Fitting an antibody to a Nocardia acyl carrier protein

A valine on a helix near the C-terminus marks this site on the target, an acyl carrier protein from Nocardia. Two aspartates lie one turn before it, and a glycine-rich tail follows the helix.

Target sequence: MVAPEEPDGVDDKNSARLRSITAEVLEVDPADIDMGAHFYDDLGASSLEKAEILGRIEREFAVRLTDGSVENLDSLDDALVVVGTAGGAGE

Starting antibody Fv: VH: EVQLVQSGAEVKKPGSSVKVSCKASGGTFKKGLISWVRQAPGQGLEWMGGILLLIGETNYAQKFQGRVTITADESTSTAYMELSSLRSEDTAVYYCARQGFLPKDGIGTSWGQGTLVTVSS VL: NFMLTQPHSVSESPGKTVTISCTRSSGSIGSNYVYWYQQRPGSAPTTVIYRDSNRPSGVPDRFSGSIDSSSNSASLTISGLKTEDEADYYCQSFGDEQVGLVFGGGTKLTVL

Computed backbone of the complex, before any changes:
Amino acid sequence: MVAPEEPDGVDDKNSARLRSITAEVLEVDPADIDMGAHFYDDLGASSLEKAEILGRIEREFAVRLTDGSVENLDSLDDALVVVGTAGGAGE
Amino acid sequence: EVQLVQSGAEVKKPGSSVKVSCKASGGTFKKGLISWVRQAPGQGLEWMGGILLLIGETNYAQKFQGRVTITADESTSTAYMELSSLRSEDTAVYYCARQGFLPKDGIGTSWGQGTLVTVSS
Amino acid sequence: NFMLTQPHSVSESPGKTVTISCTRSSGSIGSNYVYWYQQRPGSAPTTVIYRDSNRPSGVPDRFSGSIDSSSNSASLTISGLKTEDEADYYCQSFGDEQVGLVFGGGTKLTVL
């Protein structure tokens, strides 16, 4: 039996925030998003949807992504690396 | 899980350069933050600079700007730190350190064994 | 642009509890993760706490890390203090850049 899928065993507020952003853009349940899933191959995002996701991440986390950096970001795990220094922000 | 092995100790003259290597094994090299940290005798840990290879970002502490260059070779999983215009106060143990941010990177910071660089006149 | 301030030294008896503070000078301590390192003489540092409060495999549960937003500080607490805990302890956080570490000045723990 699968209980409500929060990221159990992941003590990382950034994962929850990234899932939320991605879920809003893709119009899916955040619990259905695997952090290791490839934006295109696994989540079925268009290039426009990926750009929107990464743009929201830039604004939410105050990070800067170059066009070259965007090409290297294939999954939410990659986004975690970019925002990985952030702690319990907003508290 | 990630092991960092550094190049051996060096004795250098003032005005010369040193290049220290840091080879990583047992992890995803590209998806970690690699930092160079030094420790002078009897003193604390001092960040020199670092590299986040995934996005091609490097940064240096202001104190070392213009004297330090940090690079990486993904094919060999090796990071390098080069410090130029050496002075006697650069005598220190130089560490590389790697941090991962993925949930499976649960070991915290991995540290190399340290490289003693002695600058003597 | 911020500093992390630690006491220069702390001491306590075996079996007791010690807390080492790490106070951030500007901006919020909660904005970036805090790591804690133990360093014995002649050795490289080792991680005892990562990302505020997590212990790597092999670190005893008597080591704990916490964040206190009201004092703008992080703390390392070592309970059941043992003589082998005698070491230097450093806190470390991240600056505003995607690449940048900030270290505290270090605390020498003496177990009397």

All structures and outcomes here are computed rather than measured, with each mutant judged by how its predicted interface scores. Numbering runs sequentially along each chain, without an antibody scheme. Binder residues are marked heavy or light, and unmarked residues belong to the target.

At the start, heavy Leu54, heavy Phe101 and heavy Leu102 surround that valine, Val81, while heavy Lys31 forms a salt bridge with Asp78. The light chain meets Thr85 through Gly87. Each mutant is built on and compared with the current lead, the best design so far.

Problem: What does heavy I107L, in CDR-H3, do to the starting design?

Solution: It is predicted to be helpful, and the mutant becomes the current lead. Neither isoleucine nor leucine keeps a steady hold on the target, so the contacts do not explain the gain.

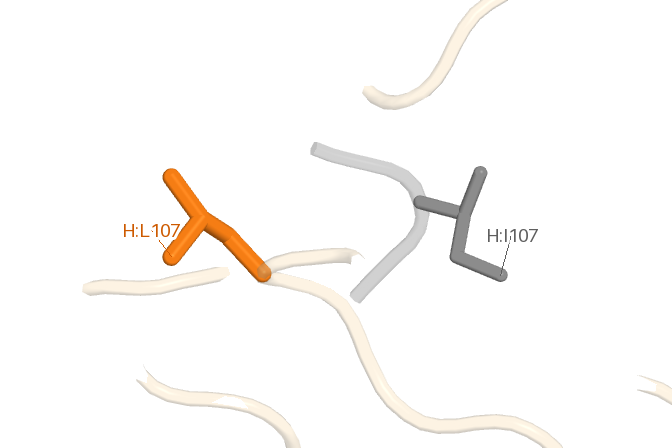
Heavy I107L, with the old binder laid onto the new pose, shows the old side chain in gray and the new in orange, while target residues, blue in other close-ups, are too distant to draw. Each close-up shows one of several predicted models, with close polar atoms joined by dashes; some don't hold up in repeat predictions, and the text doesn't count them.

Problem: How do heavy I55Q, heavy L102Y and light R51H fare together?

Solution: They score far below the current lead and are dropped. Heavy Ile55 rests on Ser69, heavy Leu102 covers Asp77, Leu80 and Val81, and light Arg51 grazes Asp11, but the mutant cannot be placed reliably. Making two aliphatic contacts more polar may be the cost, though no swap is isolated.

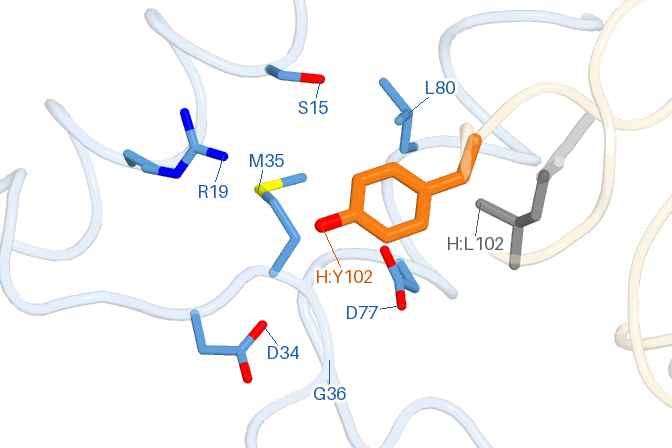
Heavy L102Y is shown with target residues including Asp77 and Leu80.

Problem: What follows from heavy K31N, light D52Q and light F94L?

Solution: The set is predicted to weaken binding greatly and is not kept. The pose shifts, and uncharged heavy Asn31 merely brushes Val81 where lysine paired with Asp78. Light Leu94 gives up the ring's packing on Thr85, and light Gln52 loses a faint touch on the tail. The missing salt bridge is a plausible contributor.

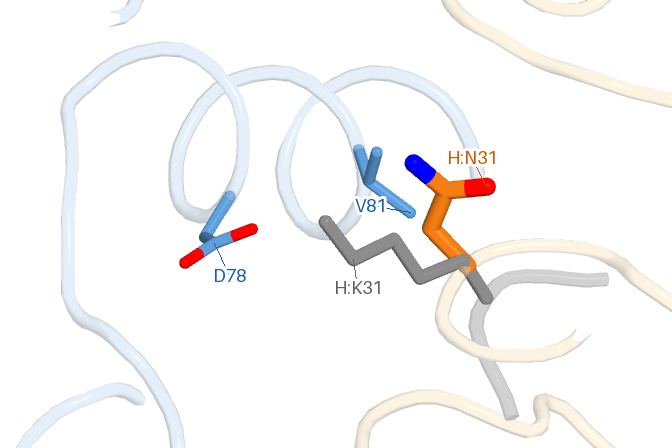
Heavy K31N is shown with target Asp78 and Val81.

Problem: Where does a mutant with heavy L54K, light G30H and light R51M rank?

Solution: It is far inferior by the score, and the current lead stands. Heavy Leu54 in CDR-H2 nestles against Leu73, Asp78 and Val81, whereas both light positions only skim the target. A charge may sit poorly in that largely greasy patch, but the mutant has no dependable pose to inspect.

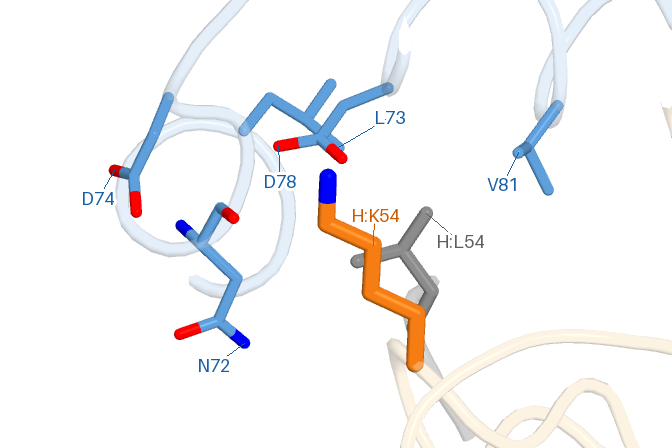
Heavy L54K is laid onto the earlier pose, near target Leu73, Asp78 and Val81.

Problem: What about heavy L54Y, heavy F101A and light Y33N?

Solution: They are expected to hurt badly and are discarded. Tyrosine adds bulk where heavy Leu54 fits, alanine removes a ring lying on Val81, Gly84 and Thr85, and asparagine removes another from Ala86 and Gly87. Disrupted packing is a likely cause, although the new arrangement is too uncertain to read.

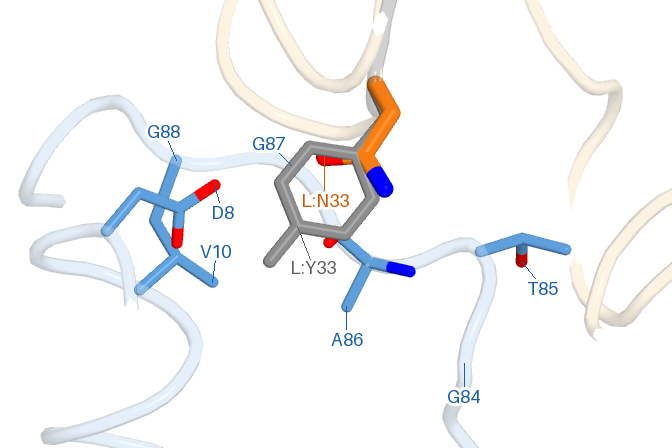
Light Y33N is laid onto the earlier pose, beside target Gly84 through Gly88.

Problem: Does light S31M, in CDR-L1, make a difference?

Solution: It is predicted to be harmless but no better, so serine stays. Both residues hydrogen-bond to Gly87 backbone to backbone, an interaction that needs no particular side chain.

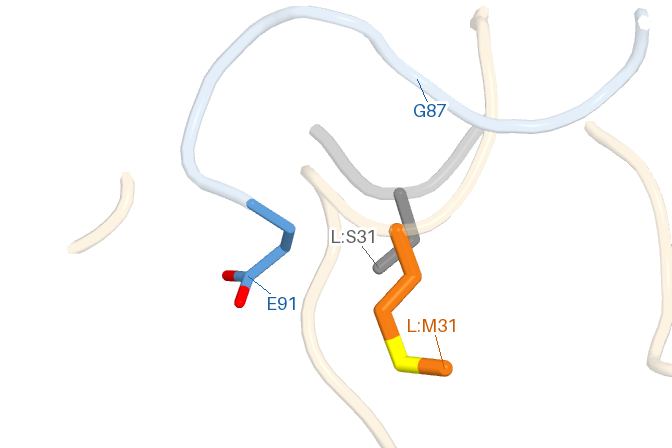
Light S31M is shown with target Gly87 and Glu91.

Problem: How does light R51Q, in CDR-L2, compare?

Solution: It scores about level with the current lead and is not adopted. A glancing contact with Asp11 disappears, and heavy Ile55 gains a backbone hydrogen bond to Ser69. The arginine's charge seems to contribute little.

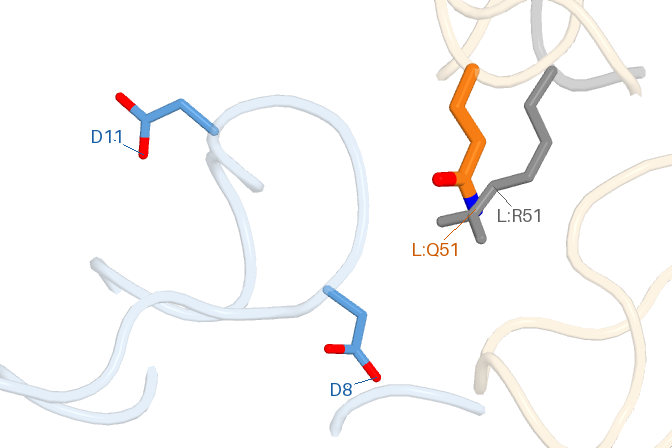
Light R51Q is shown with target Asp8 and Asp11.

Problem: What happens with heavy G56D, heavy E57M and light Y33W?

Solution: The trio is predicted to strengthen binding, and all three swaps enter the current lead. Heavy Met57 lies against Arg64, where glutamate had no lasting contact, while heavy position 56 stays unengaged. Light Tyr33 covered Ala86 and Gly87; the larger tryptophan spans Asp11 and Gly87 through Ala89, with a backbone hydrogen bond to Gly87. Glycines leave their backbone exposed, which may suit a broad, flat ring.

The pose also shifts, moving light Phe94 from Thr85 to Gly87, light Asn32 onto Gly87 and light Gln98 onto Ala86. No single swap can claim the gain.

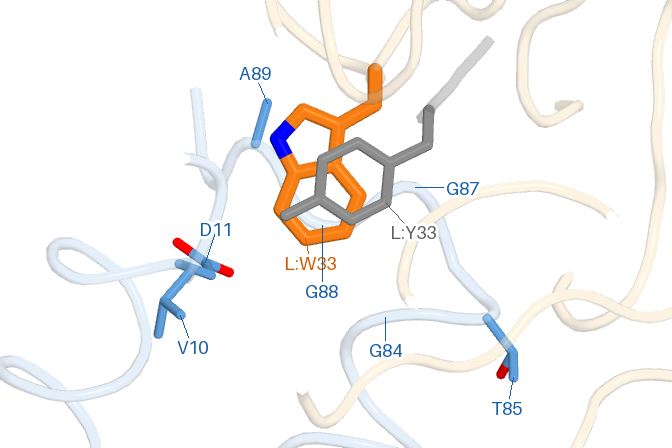
Light Y33W is shown with target residues including Asp11, Gly87, Gly88 and Ala89.

Problem: What does the neighboring swap light N32S do?

Solution: It is expected neither to help nor to hurt, and asparagine remains. The smaller serine still sits against Gly87. Light Trp33 loses some of its hold on the tail, but new hydrogen bonds from light Ser31 and light Gly95 to Gly87 may compensate.

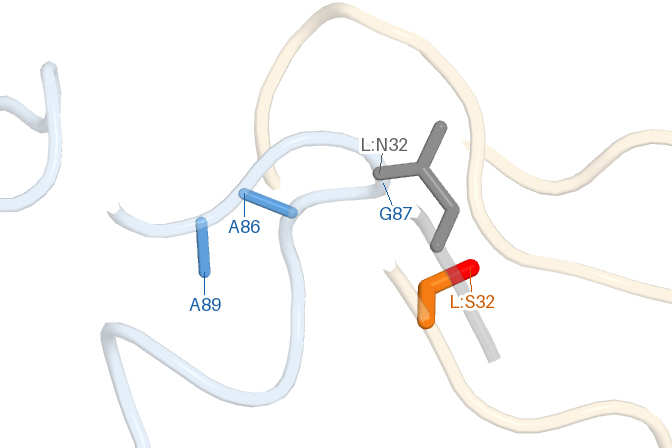
Light N32S is shown with target Ala86, Gly87 and Ala89.

Problem: Does the hydroxyl added by light F94Y matter in CDR-L3?

Solution: The mutant scores about the same, leaving the current lead in place. Either ring rests on Gly87, so the hydroxyl appears tolerated. A new backbone hydrogen bond from heavy Ile55 to Thr66 brings no evident advantage.

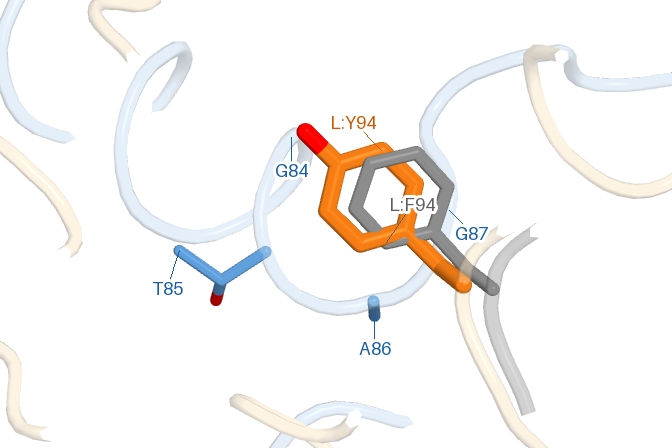
Light F94Y is shown with target Gly84 through Gly87.

Problem: How does heavy L102E fare in CDR-H3?

Solution: It is predicted to be harmful, so leucine is retained. Leucine lies against Asp77 and Val81. Glutamate still reaches Val81 but brings its negative charge close to Asp77 and Asp78. Repulsion is the likely reason, and contacts gained elsewhere with Thr85 and Thr66 do not make up the loss.

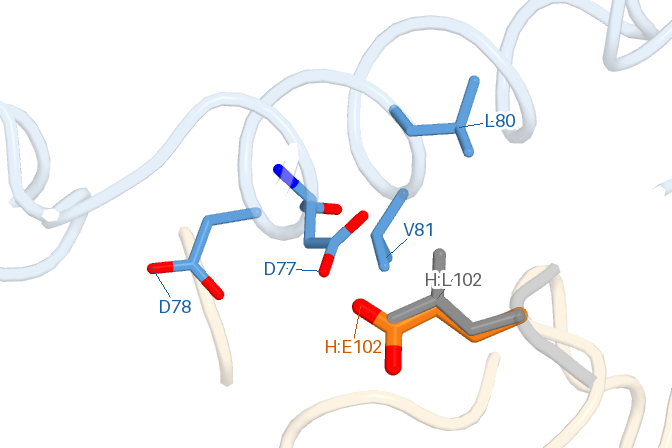
Heavy L102E is shown with target Asp77, Asp78, Leu80 and Val81.

Problem: What comes of light W33D, light F94G and light Q98P?

Solution: The mutant is inferior by the score and is set aside. Aspartate only grazes Gly84 where tryptophan covered the tail, and glycine loses the ring's contact with Gly87. Proline trades glutamine's contacts with Val63, Arg64 and Ala86 for a backbone hydrogen bond to Thr85. Heavy Met57 also leaves Arg64, so the cost is probably spread across the interface.

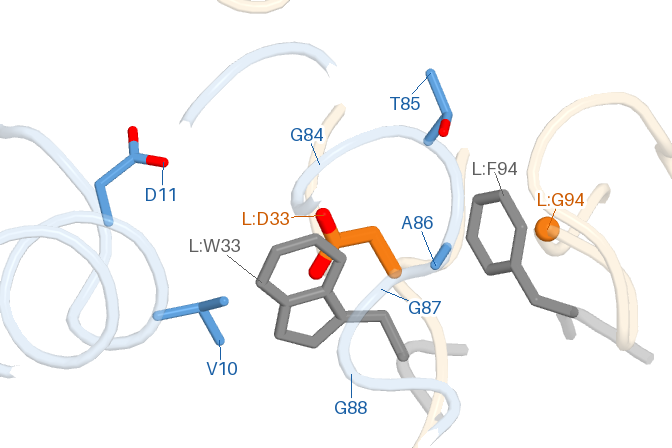
Light W33D and light F94G are shown with target Val10, Asp11 and Gly84 through Gly88.

Problem: Where do heavy F101Q, light N32F and light V99I take the design?

Solution: The mutant scores above the current lead and replaces it. Heavy Gln101 touches Val81, Gly84 and Thr85 just as phenylalanine did, and light Phe32 keeps the contact with Gly87. Light Ile99 loses valine's backbone hydrogen bond to Thr85.

Meanwhile, heavy Leu52 settles on Thr85, light Ser31 hydrogen-bonds to the backbone of Ala89, and light Trp33 to that of Gly88. The benefit may come from this closer overall fit, but it cannot be assigned to one swap.

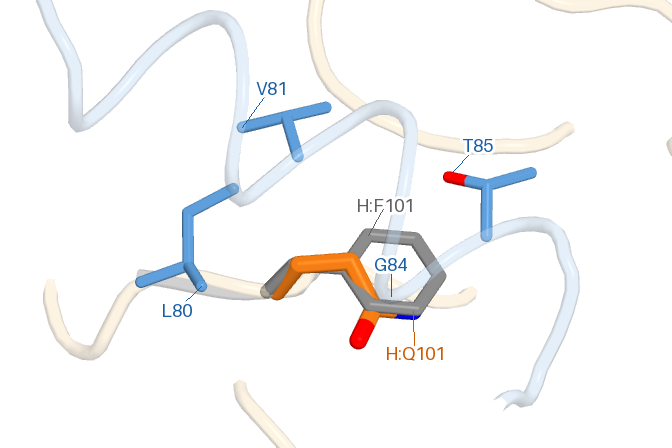
Heavy F101Q is shown with target Leu80, Val81, Gly84 and Thr85.

Problem: What if heavy K31Y accompanies two reversions, light F32N and light W33Y?

Solution: The combination is predicted to weaken binding and is not carried forward. Heavy Tyr31 still meets Asp78 and Val81, but a neutral hydrogen bond replaces the salt bridge. Light Asn32 only skims the tail, and light Tyr33 keeps Gly87 and gains Val10 while releasing Gly88 and Ala89. Either the lost charge pair or the reduced tail coverage could be responsible.

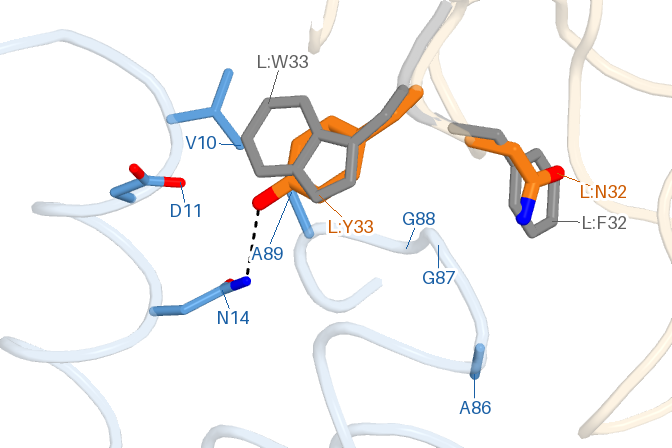
Light W33Y and light F32N are shown with target residues including Val10 and Ala86 through Ala89.

Problem: What does heavy L102Y do on its own?

Solution: It is predicted to be very harmful, and leucine stays. Tyrosine keeps the contact with Asp77 but loses Val81, suggesting that its long, rigid ring fits the helix less well than branched leucine. This swap may also have contributed to the second mutant's fall.

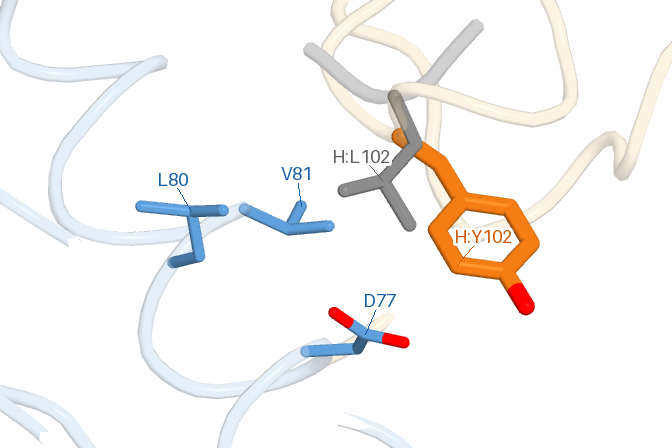
Heavy L102Y is shown with target Asp77, Leu80 and Val81.

Problem: How do light F32Y, light W33F and light R51H compare?

Solution: They roughly tie with the current lead, which is kept. Light Phe33 preserves the packing and backbone hydrogen bond at Gly87, though not tryptophan's reach to Gly88 and Ala89. Light Tyr32 loosens on Gly87, and light His51, like arginine, just brushes Asp11. In this combination, a smaller ring at light 33 appears sufficient.

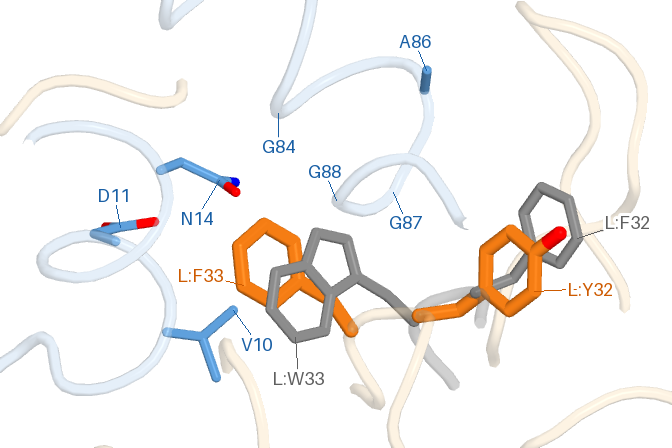
Light W33F and light F32Y are shown with target residues including Asp11, Ala86, Gly87 and Gly88.

Problem: What is the effect of heavy Q101W, light F94T and light I99K?

Solution: They are expected to hurt severely and are left out. Heavy Trp101 keeps Val81 and Gly84 but loses Thr85. Light Thr94 hardly reaches Gly87, where phenylalanine covered both it and Ala86, and light Lys99 loses a slight contact with Thr85. Heavy Leu33 also leaves Thr85 and heavy Met57 leaves Arg64, suggesting a general loosening.

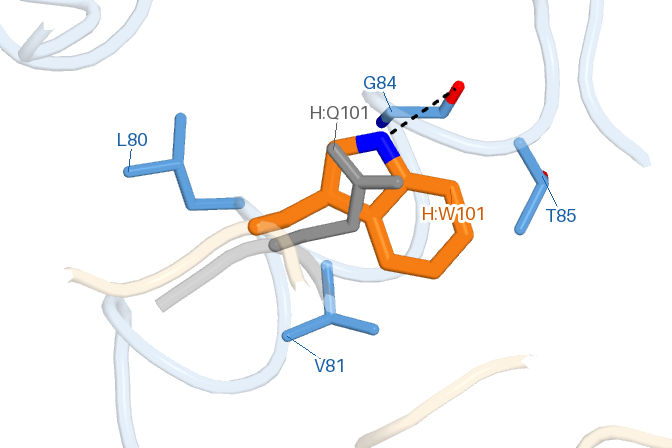
Heavy Q101W is shown with target Leu80, Val81, Gly84 and Thr85.

Problem: How does heavy M57Y fare in CDR-H2?

Solution: It scores far below the current lead, so methionine remains. Methionine lies against Arg64, whereas tyrosine makes only marginal contact. A flexible, unbranched side chain can probably follow the arginine in a way that a stiff ring cannot.

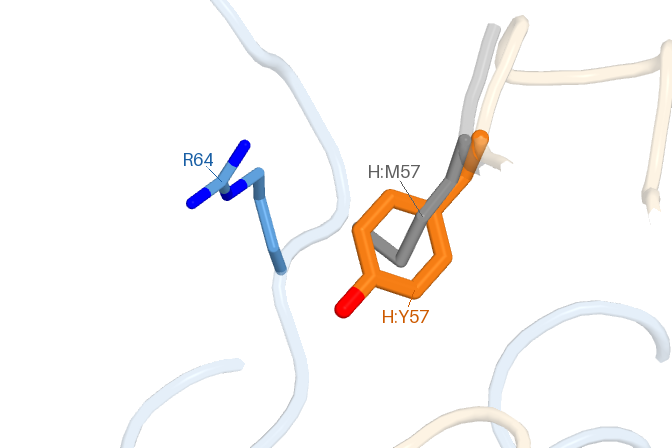
Heavy M57Y is shown with target Arg64.

The best design of the series is the thirteenth mutant, which scores far above the start and has a confidently predicted interface. It carries G56D, E57M, F101Q and I107L in the heavy chain, and N32F, Y33W and V99I in the light chain.

Its sequence: VH: EVQLVQSGAEVKKPGSSVKVSCKASGGTFKKGLISWVRQAPGQGLEWMGGILLLIDMTNYAQKFQGRVTITADESTSTAYMELSSLRSEDTAVYYCARQGQLPKDGLGTSWGQGTLVTVSS VL: NFMLTQPHSVSESPGKTVTISCTRSSGSIGSFWVYWYQQRPGSAPTTVIYRDSNRPSGVPDRFSGSIDSSSNSASLTISGLKTEDEADYYCQSFGDEQIGLVFGGGTKLTVL

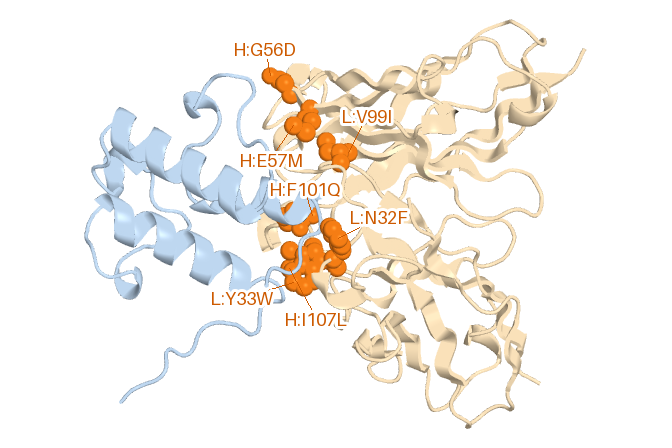
The whole final complex is shown with the target in pale blue, the binder in pale orange and the side chains that differ from the start as orange spheres.

What, then, does this target want? The predictions favor aliphatic side chains around Val81 and its helix, supplied by leucines at heavy 33, 52, 54 and 102 and isoleucine at heavy 55, with glutamine serving at heavy 101. Single swaps give the clearest support to heavy Leu102 on that helix and to heavy Met57 against Arg64. A positive charge at heavy 31, facing Asp78, also appears favored, though that evidence comes from combined swaps.

Along the glycine-rich tail, the predictions favor backbone hydrogen bonds and aromatic rings at light 33 and 94, while light 31, 32 and 51 tolerate some variety. They disfavor a negative charge beside Asp77 and Asp78, tyrosine at heavy 57 or 102, and combinations that put charge or bulk at heavy 54 or strip the rings from light 33 and 94.